Biochemist: What surface does this antibody Fv cover on its target, a (2Fe-2S) ferredoxin domain-containing protein from Sphingomonadaceae?

The target is: MTTVRSDWSRTVLVCAKCSKKLGGGFGPRGKTSLAKALRKELGVKLGRKAPIGIVEVKCLKVCPRGAVTVVDSNDSRTWQIVRAGAPLETVIDALGLDRPDLNGSSQVQHDSAILEA

The starting design is: VH: DVQLQESGPSLVKPSQTLSLTCSVTGDSDFGLGKSWIRKFPGNRLEYMGYVTYDGSASYNPSLKSRISITRDTSKNQYYLDLNSVTTEDTATYYCANRFLGYWGQGTLVTVSA VL: DIVLTQSPATLSVTPGNSVSLSCRASQSISPSLHWYQQKSHESPRLLIKYASDLSSGIPSRFSGSGSGTDFTLSINSVETEDFGMYFCQQSYQDIPTFGGGTKLEIK

Backbone model:
């Protein structure tokens, strides 16, 4: 099996159908899809050289009214329902995209940083 | 174990440029952006600005003409340059995660003739 | 800029008693108000995010409430380790601002 390297430390899946039904739902005019708005806010591009993958998938079969379903690869048992117009910083915080990476190996690093701050 | 560590000179003369480095050490940090904040004598905090992964920055309007925040993706370092300093720029300078959930130790910079 | 006004400037309390700290914003900012603790010789520590969400690792004696322009940090049964400075911070704007702080000191 042939492989291709990526720099993605995690993957965020965003329901495209939800975004389409909202006509976007995010950004200053409310017309930007959540995936695009998150990428712009974080300054990340599509592609394997980005630090994370924020990608749209067709449909996650959870079709919330006025909101977008989001799945984080690091916590796939708990799906996020993001209401249209939610402040992007709350979405970034809920997805853990502004915290030092724990490498999935230890809660001690996160707890130690909090305790020492 | 991930830490943010500020470094640079502790004393700068008026009219010079204050230059600080924020180094991320330990396990990987996906580097989605960092903020600079300063604390003046008397406990007043001022947010200075941030830089995102692609190098885009946004600055406090009060500093806009004098400030530059940049990053070096290969070194996982973030930089603060503040031009034309005066004694009123004496403060403890912090780097932090973009939305301020995790702060470095801070470094005191004194501006004095 | 959004001005955050914290009161009181200094609050003296005997350990074991409860206190409330006020932060008022010059415009509505819900829920984008956060609370920090800073002890002597330490960096600020995030206590409460988004008005009421307890940050990871923060003792449950801390709580946040309020909306619109009026926000409160409550400390139930103050412990000796809680003395220090407390700041509120808004993230409603792209460039956030901080309150002037409340000093919590032993009575």
């Amino acid at each position: 099996m042939t492989t291709v390297r990526s720099d993605w430390s995690r993957t965020v899946l965003v329901c495209a159908k939800c975004s389409k039904k909202l006509g976007g739902g995010f950004g200053p005019r409310g017309k930007t899809s959540l995936a695009k708005a998150l990428r712009k806010e974080l300054g990340v591009k599509l592609g394997r050289k980005a630090p994370i993958g924020i990608v749209e998938v067709k449909c996650l079969k959870v079709c919330p009214r006025g909101a977008v379903t989001v799945v984080d690869s690091n916590d796939s048992r708990t799906w996020q329902i993001v209401r249209a117009g939610a402040p992007l910083e709350t979405v970034i915080d809920a997805l853990g995209l502004d915290r030092p990476d724990l490498n999935g190996s230890s809660q001690v690093q996160h707890d130690s940083a909090i305790l020492e701050a | 174990d991930v830490q943010l560590q500020e470094s640079g000179p502790s004393l700068v003369k008026p009219s010079q440029t204050l230059s600080l480095t924020c180094s991320v050490t330990g396990d990987s940090d996906f580097g989605l952006g960092k903020s600079w904040i300063r604390k003046f004598p008397g406990n007043r905090l001022e947010y200075m600005g941030y830089v995102t992964y692609d190098g885009s920055a946004s600055y406090n309007p009060s500093l806009k003409s004098r400030i530059s925040i940049t990053r070096d993706t290969s070194k996982n370092q973030y930089y603060l340059d503040l031009n034309s300093v005066t004694t009123e720029d004496t403060a403890t300078y912090y780097c932090a995660n973009r939305f301020l959930g995790y702060w470095g130790q801070g470094t005191l910079v004194t501006v004095s003739a | 800029d959004i001005v955050l006004t914290q009161s009181p400037a200094t609050l003296s309390v005997t350990p074991g008693n409860s206190v409330s700290l006020s932060c008022r914003a010059s415009q509505s900012i819900s829920p984008s108000l956060h609370w920090y603790q800073q002890k002597s010789h330490e960096s600020p520590r995030l206590l409460i995010k988004y008005a009421s969400d307890l940050s990871s690792g923060i003792p449950s004696r801390f709580s946040g409430s309020g909306s619109g322009t009026d926000f409160t940090l409550s400390i139930n049964s103050v412990e000796t380790e809680d003395f220090g400075m407390y700041f509120c911070q808004q993230s409603y704007q792209d460039i956030p601002t901080f309150g002037g702080g409340t000093k919590l000191e032993i009575k």

Structural biologist: It covers two helices, bearing Glu41, Leu42, Glu89 and Asp93, and nearby loops, notably around Asp98. I label binder residues heavy or light; the rest are the target's. Numbering is sequential along each chain. All structures and outcomes are computed, with no experimental confirmation.

Biochemist: The first step puts tyrosine in place of heavy Phe99, which touches Glu89, Ile92 and Asp98, and arginine in place of heavy Gly101, which lacks steady contact. Would that improve our hit?

Structural biologist: No, a predicted setback. Tyrosine hydrogen-bonds to Glu41 and arginine pairs with Glu89 and Asp93, but the pose shifts and heavy Arg98 loses its backbone bond to Asp98, perhaps outweighing them.

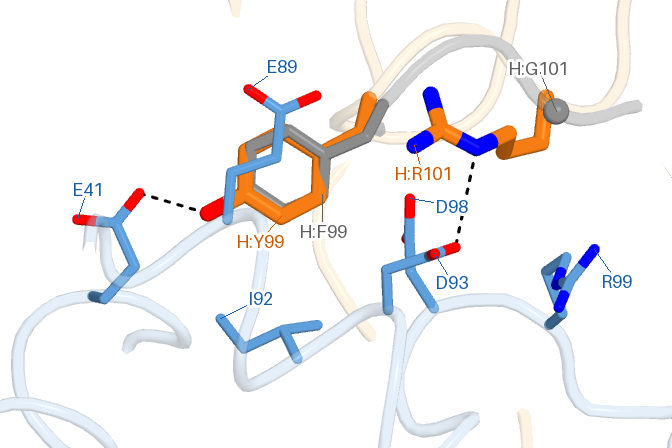
Heavy Tyr99 and heavy Arg101 near Glu41, Glu89 and Asp93, with old side chains gray, new ones orange and target residues blue. Dashes in these pictures mark polar contacts in a single prediction; a bond that most other predictions lack is treated as absent in the text.

Biochemist: Does binding hold with histidine in place of heavy Thr52, which meets Leu42, and tyrosine in place of the unengaged light Ser32?

Structural biologist: It likely falls sharply. No reliable pose emerges to explain why.

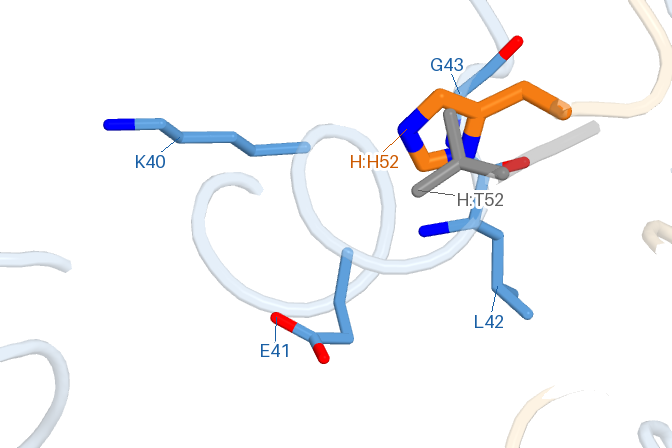
Histidine in place of heavy Thr52, near Glu41 and Leu42.

Biochemist: Heavy Phe30 touches Arg10, Ile52, Leu97 and Asp101; heavy Arg98 salt-bridges Glu41; heavy Tyr102 meets Pro100. Is binding better with tyrosine, asparagine and phenylalanine, respectively?

Structural biologist: No, far worse in prediction, with no dependable pose. Losing the salt bridge may contribute.

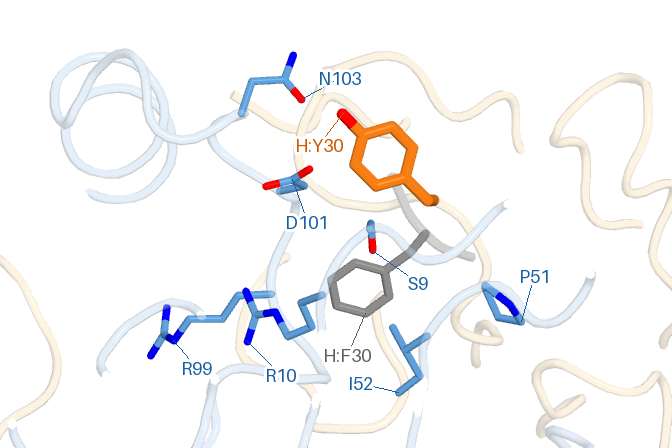
Tyrosine in place of heavy Phe30, overlaid on the earlier pose near Arg10 and Ile52.

Biochemist: What should I expect from isoleucine in place of heavy Leu32 and valine in place of heavy Thr52, both contacting Leu42?

Structural biologist: Essentially no predicted effect. Both retain Leu42; valine adds Gly43 while isoleucine loses Pro51, plausibly an even trade.

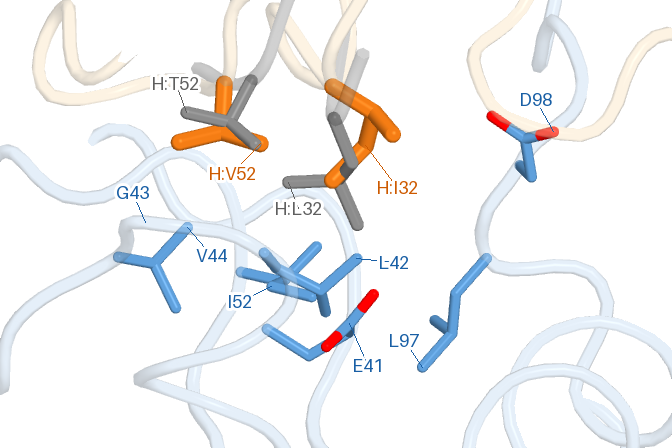
The swaps to heavy Ile32 and heavy Val52, near Leu42 and Gly43.

Biochemist: Is it a weaker or stronger partner with lysine in place of heavy Thr52, beside Leu42, and arginine in place of the unengaged heavy Gly101?

Structural biologist: Stronger, as modelled, and this becomes the incumbent. Lysine bonds to Lys40's backbone and lies along Glu41 through Gly43; arginine salt-bridges Glu89 and Asp93. Long cations probably suit these acid-bearing helices, though neither swap is isolated.

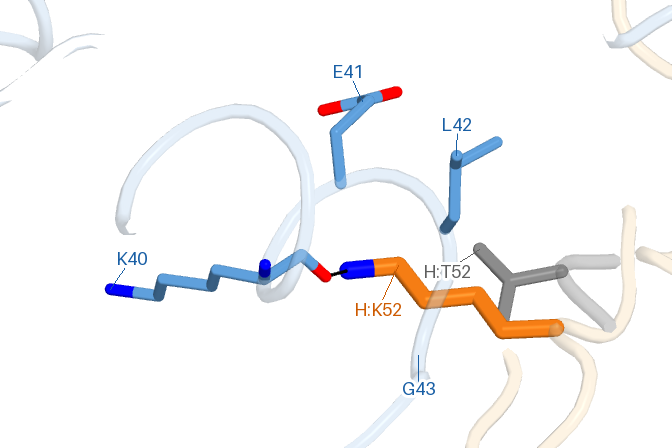
Lysine in place of heavy Thr52, beside Lys40 through Gly43.

Biochemist: Would lysine in place of heavy Arg98 and proline in place of heavy Phe99 help or hurt? Both backbones bond to Asp98.

Structural biologist: Hurt badly, by prediction, leaving no trustworthy pose. Proline lacks an amide hydrogen, which could disrupt that bonding.

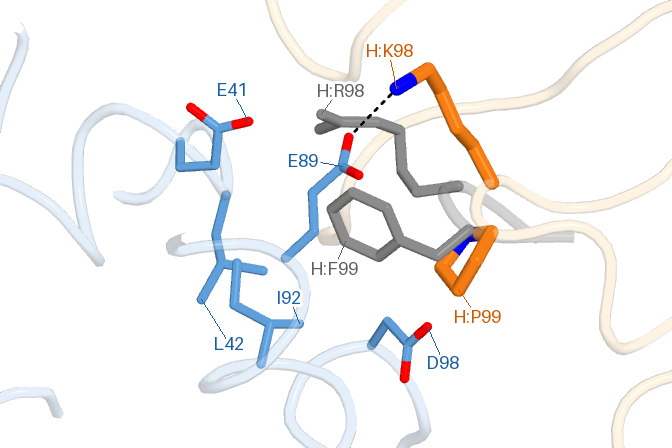
The swaps to heavy Lys98 and heavy Pro99, near Glu41 and Asp98.

Biochemist: Would histidine in place of heavy Leu32, against Leu42, Pro51 and Leu97, and threonine in place of light Ser91, bonded to Glu89, improve the incumbent?

Structural biologist: No, a large computed setback. Threonine keeps its bond and histidine bonds to the Leu97 and Asp98 backbones, but heavy Tyr53 loses its backbone pairing with Leu42. A polar ring may fit this greasy patch poorly.

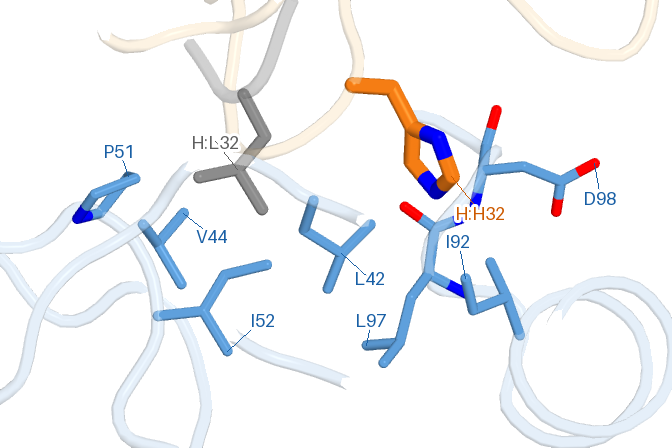
Histidine in place of heavy Leu32, near Leu42, Leu97 and Asp98.

Biochemist: Do we keep, gain or lose binding with glycine in place of heavy Tyr102, against Arg99 and Pro100, and leucine in place of the unengaged light Ser32?

Structural biologist: A gain is expected, so both carry forward. Glycine only grazes Pro100, leucine reaches Pro87, and light Tyr50 bonds to Asp93. The nonpolar contact or the shifted pose could be responsible.

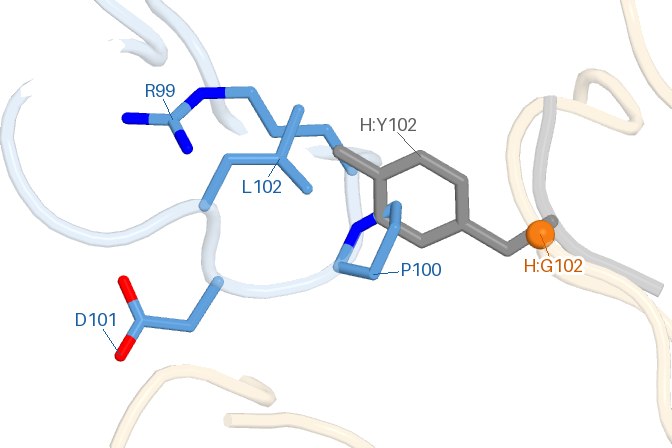
Glycine in place of heavy Tyr102, near Arg99 and Pro100.

Biochemist: Heavy Tyr53 pairs with Leu42's backbone and covers Gly43, Val44 and Pro51; heavy Asn97 brushes Asp98 through Pro100. Is binding better with leucine and aspartate, respectively?

Structural biologist: No, predicted to be much worse. Leucine retains only Pro51, and aspartate skims Arg99. Lost backbone pairing and an acid near Asp98 are both suspects.

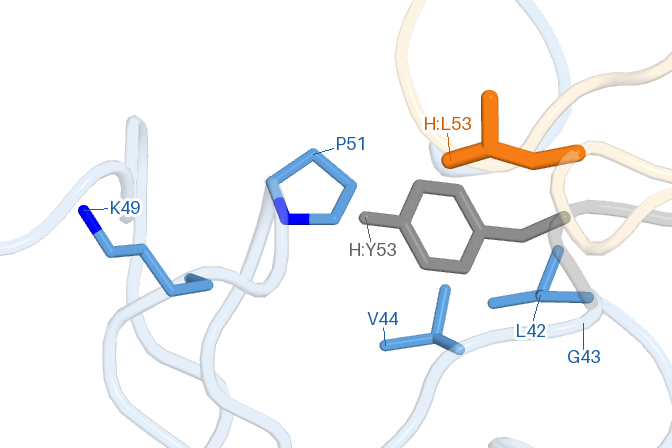
Leucine in place of heavy Tyr53, near Leu42 and Pro51.

Biochemist: What about arginine in place of that same heavy Tyr53, serine in place of heavy Asn97, and aspartate in place of light Leu32, which meets Pro87?

Structural biologist: Expect diminished binding. Arginine preserves tyrosine's contacts and serine bonds to Asp98, but Pro87 is released and light Tyr50 leaves Asp93, possibly explaining the drop.

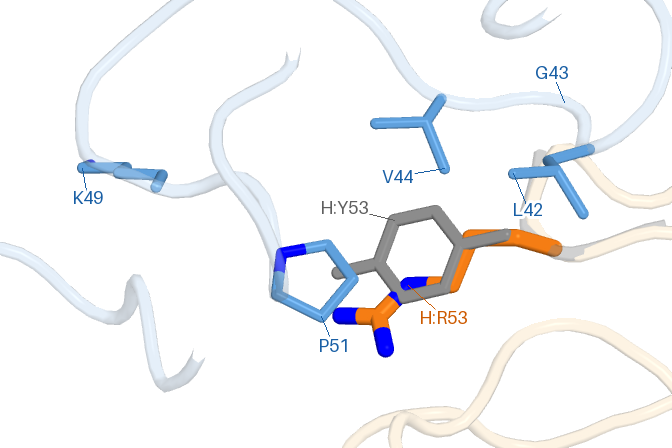
Arginine in place of heavy Tyr53, near Leu42 and Val44.

Biochemist: Weaker or stronger with tyrosine in place of both heavy Phe99, against Ile92, and heavy Gly102, grazing Pro100, plus phenylalanine in place of the unengaged light Pro96?

Structural biologist: Apparently neither, as modelled. Heavy Tyr99 bonds to Glu41, heavy Tyr102 covers Arg99 and Pro100, and light Phe96 finds no partner. Heavy Phe30 loses Ser9 and Arg10, perhaps cancelling the gains.

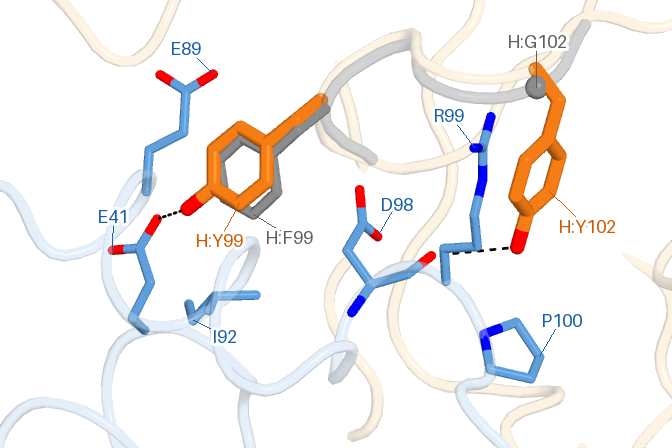
The swaps to heavy Tyr99 and heavy Tyr102, near Glu41 and Pro100.

Biochemist: Would tyrosine in place of heavy Phe99 help alongside phenylalanine in place of heavy Ser28, which has no stable contact?

Structural biologist: Neither help nor harm is predicted. Tyrosine bonds to Glu41 and phenylalanine reaches Pro100; the contacts don't explain the tie.

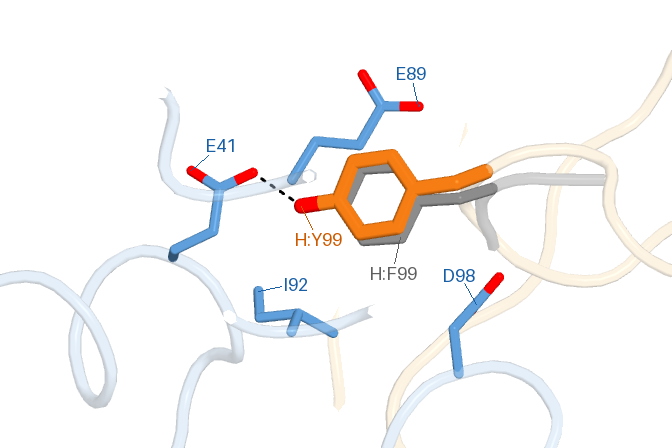
Tyrosine in place of heavy Phe99, near Glu41 and Ile92.

Biochemist: Would tyrosines in place of heavy Phe99 and heavy Gly102 improve the incumbent if joined by lysine in place of the unengaged heavy Asp29?

Structural biologist: No, a computed lateral change. The tyrosines repeat their contacts and lysine meets Ser9 and Pro51, but heavy Phe30 trades partners, possibly offsetting them.

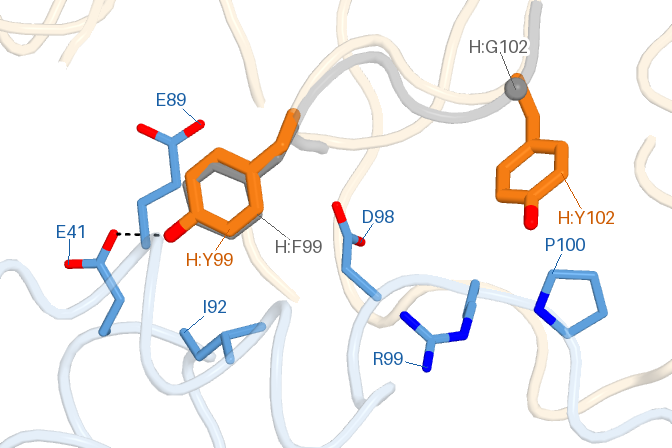
The swaps to heavy Tyr99 and heavy Tyr102, near Glu41 and Arg99.

Biochemist: Does binding hold with phenylalanine in place of heavy Leu32, against Leu42 and Ile52, and leucine in place of light Lys49, which salt-bridges Asp93?

Structural biologist: A loss is expected. The binder docks differently, with phenylalanine against Glu41, Leu88, Glu89 and Ile92, and leucine against Gly43. Extra bulk or the missing charge may unseat it.

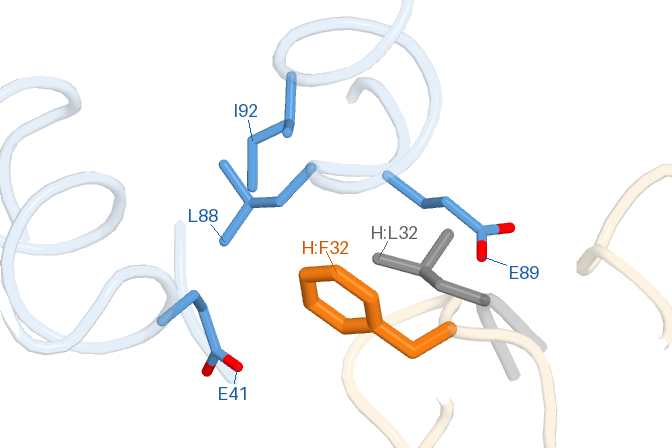
Phenylalanine in place of heavy Leu32, near Glu41 and Ile92, with the old binder overlaid on the new pose.

Biochemist: Is binding better with lysine in place of heavy Asp29 and valine in place of heavy Gly33, both unengaged, plus tyrosine in place of heavy Phe99, against Ile92?

Structural biologist: Yes, predicted better, giving a new incumbent. Lysine touches Ser9, valine meets Leu42 and tyrosine bonds to Glu41. The lysine and tyrosine appear in an earlier tie, so valine's nonpolar contact may matter, but that variant also carries heavy Tyr102.

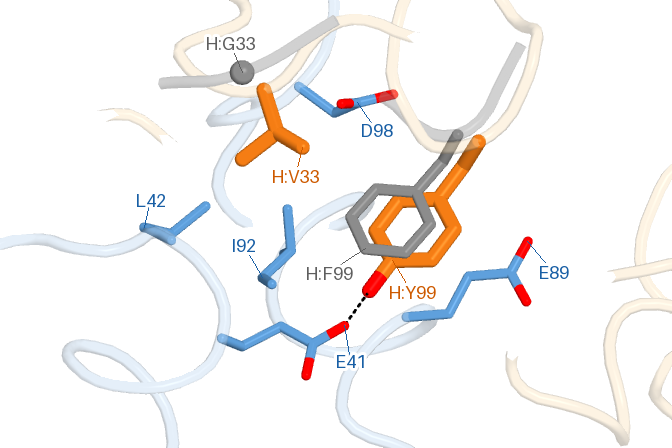
The swaps to heavy Tyr99 and heavy Val33, near Glu41 and Leu42.

Biochemist: What is the effect of glycine in place of heavy Phe30, now touching Arg10 and Arg99, and threonine in place of the unengaged light Asp53?

Structural biologist: Essentially none is expected. Neither makes steady contact, but gains elsewhere, including heavy Lys29 bonding to Asp7's backbone, may compensate.

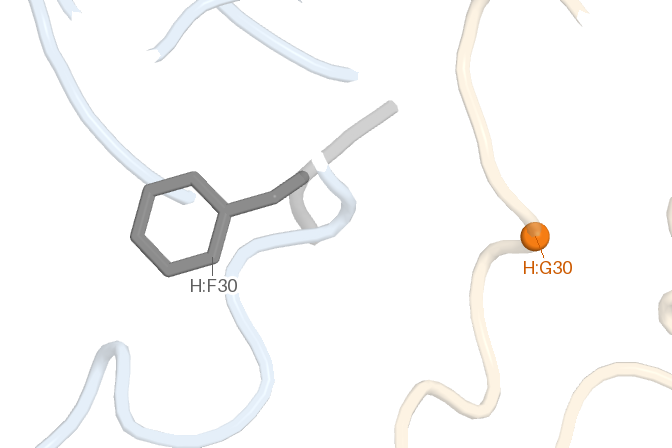
Glycine in place of heavy Phe30, with the old binder overlaid on the new pose.

Biochemist: Weaker or stronger with tyrosines in place of heavy Phe30, beside Arg10, heavy Arg98, bonded to Asp98, and light Leu32, on Pro87?

Structural biologist: Much weaker, the prediction suggests. Heavy Tyr30 moves to Pro100, heavy Tyr98 adds a bond to Glu41, and light Tyr32 keeps Pro87. Light His34 loses its bond to Glu89; that or the removed positive charge may contribute.

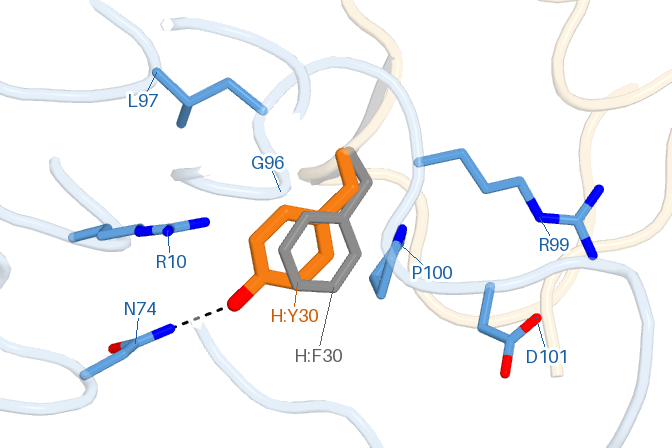
Tyrosine in place of heavy Phe30, near Arg10 and Pro100.

Biochemist: Which design comes out best?

Structural biologist: The one carrying heavy Lys29, Val33, Lys52, Tyr99, Arg101 and Gly102, plus light Leu32. It is predicted to bind far better than the start, with a confidently modelled interface.

Its sequence is: VH: DVQLQESGPSLVKPSQTLSLTCSVTGDSKFGLVKSWIRKFPGNRLEYMGYVKYDGSASYNPSLKSRISITRDTSKNQYYLDLNSVTTEDTATYYCANRYLRGWGQGTLVTVSA VL: DIVLTQSPATLSVTPGNSVSLSCRASQSISPLLHWYQQKSHESPRLLIKYASDLSSGIPSRFSGSGSGTDFTLSINSVETEDFGMYFCQQSYQDIPTFGGGTKLEIK

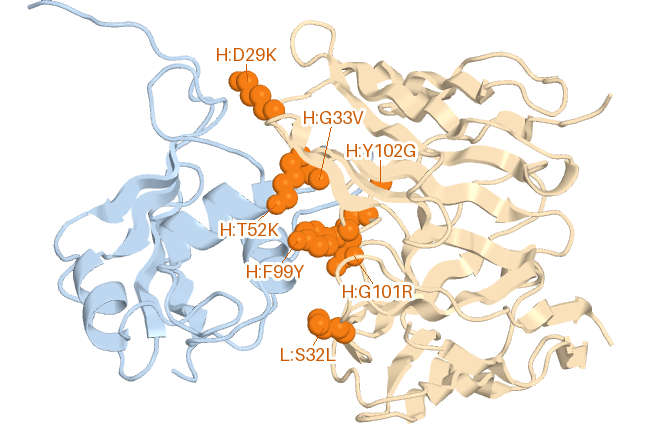
The final complex, target pale blue and binder pale orange, with changed side chains as orange spheres.

Biochemist: So what does this target want?

Structural biologist: The predictions favor cations facing its helices: heavy Lys52 at Lys40's backbone, heavy Arg101 at Glu89 and Asp93, and light Lys49 at Asp93. They favor aliphatic side chains at heavy 32 and 33, around Leu42 and Ile52, and at light 32, against Pro87, with an aromatic at heavy 99 over Ile92. Backbone bonds join heavy 53 and 54 to Leu42 and Gly43, and heavy 98 and 99 to Asp98.

Because the swaps come in groups, individual blame is uncertain. Still, the predictions argue against replacing heavy Arg98, putting rings at heavy 32, adding acids at heavy 97 or light 32, or disturbing those backbone bonds.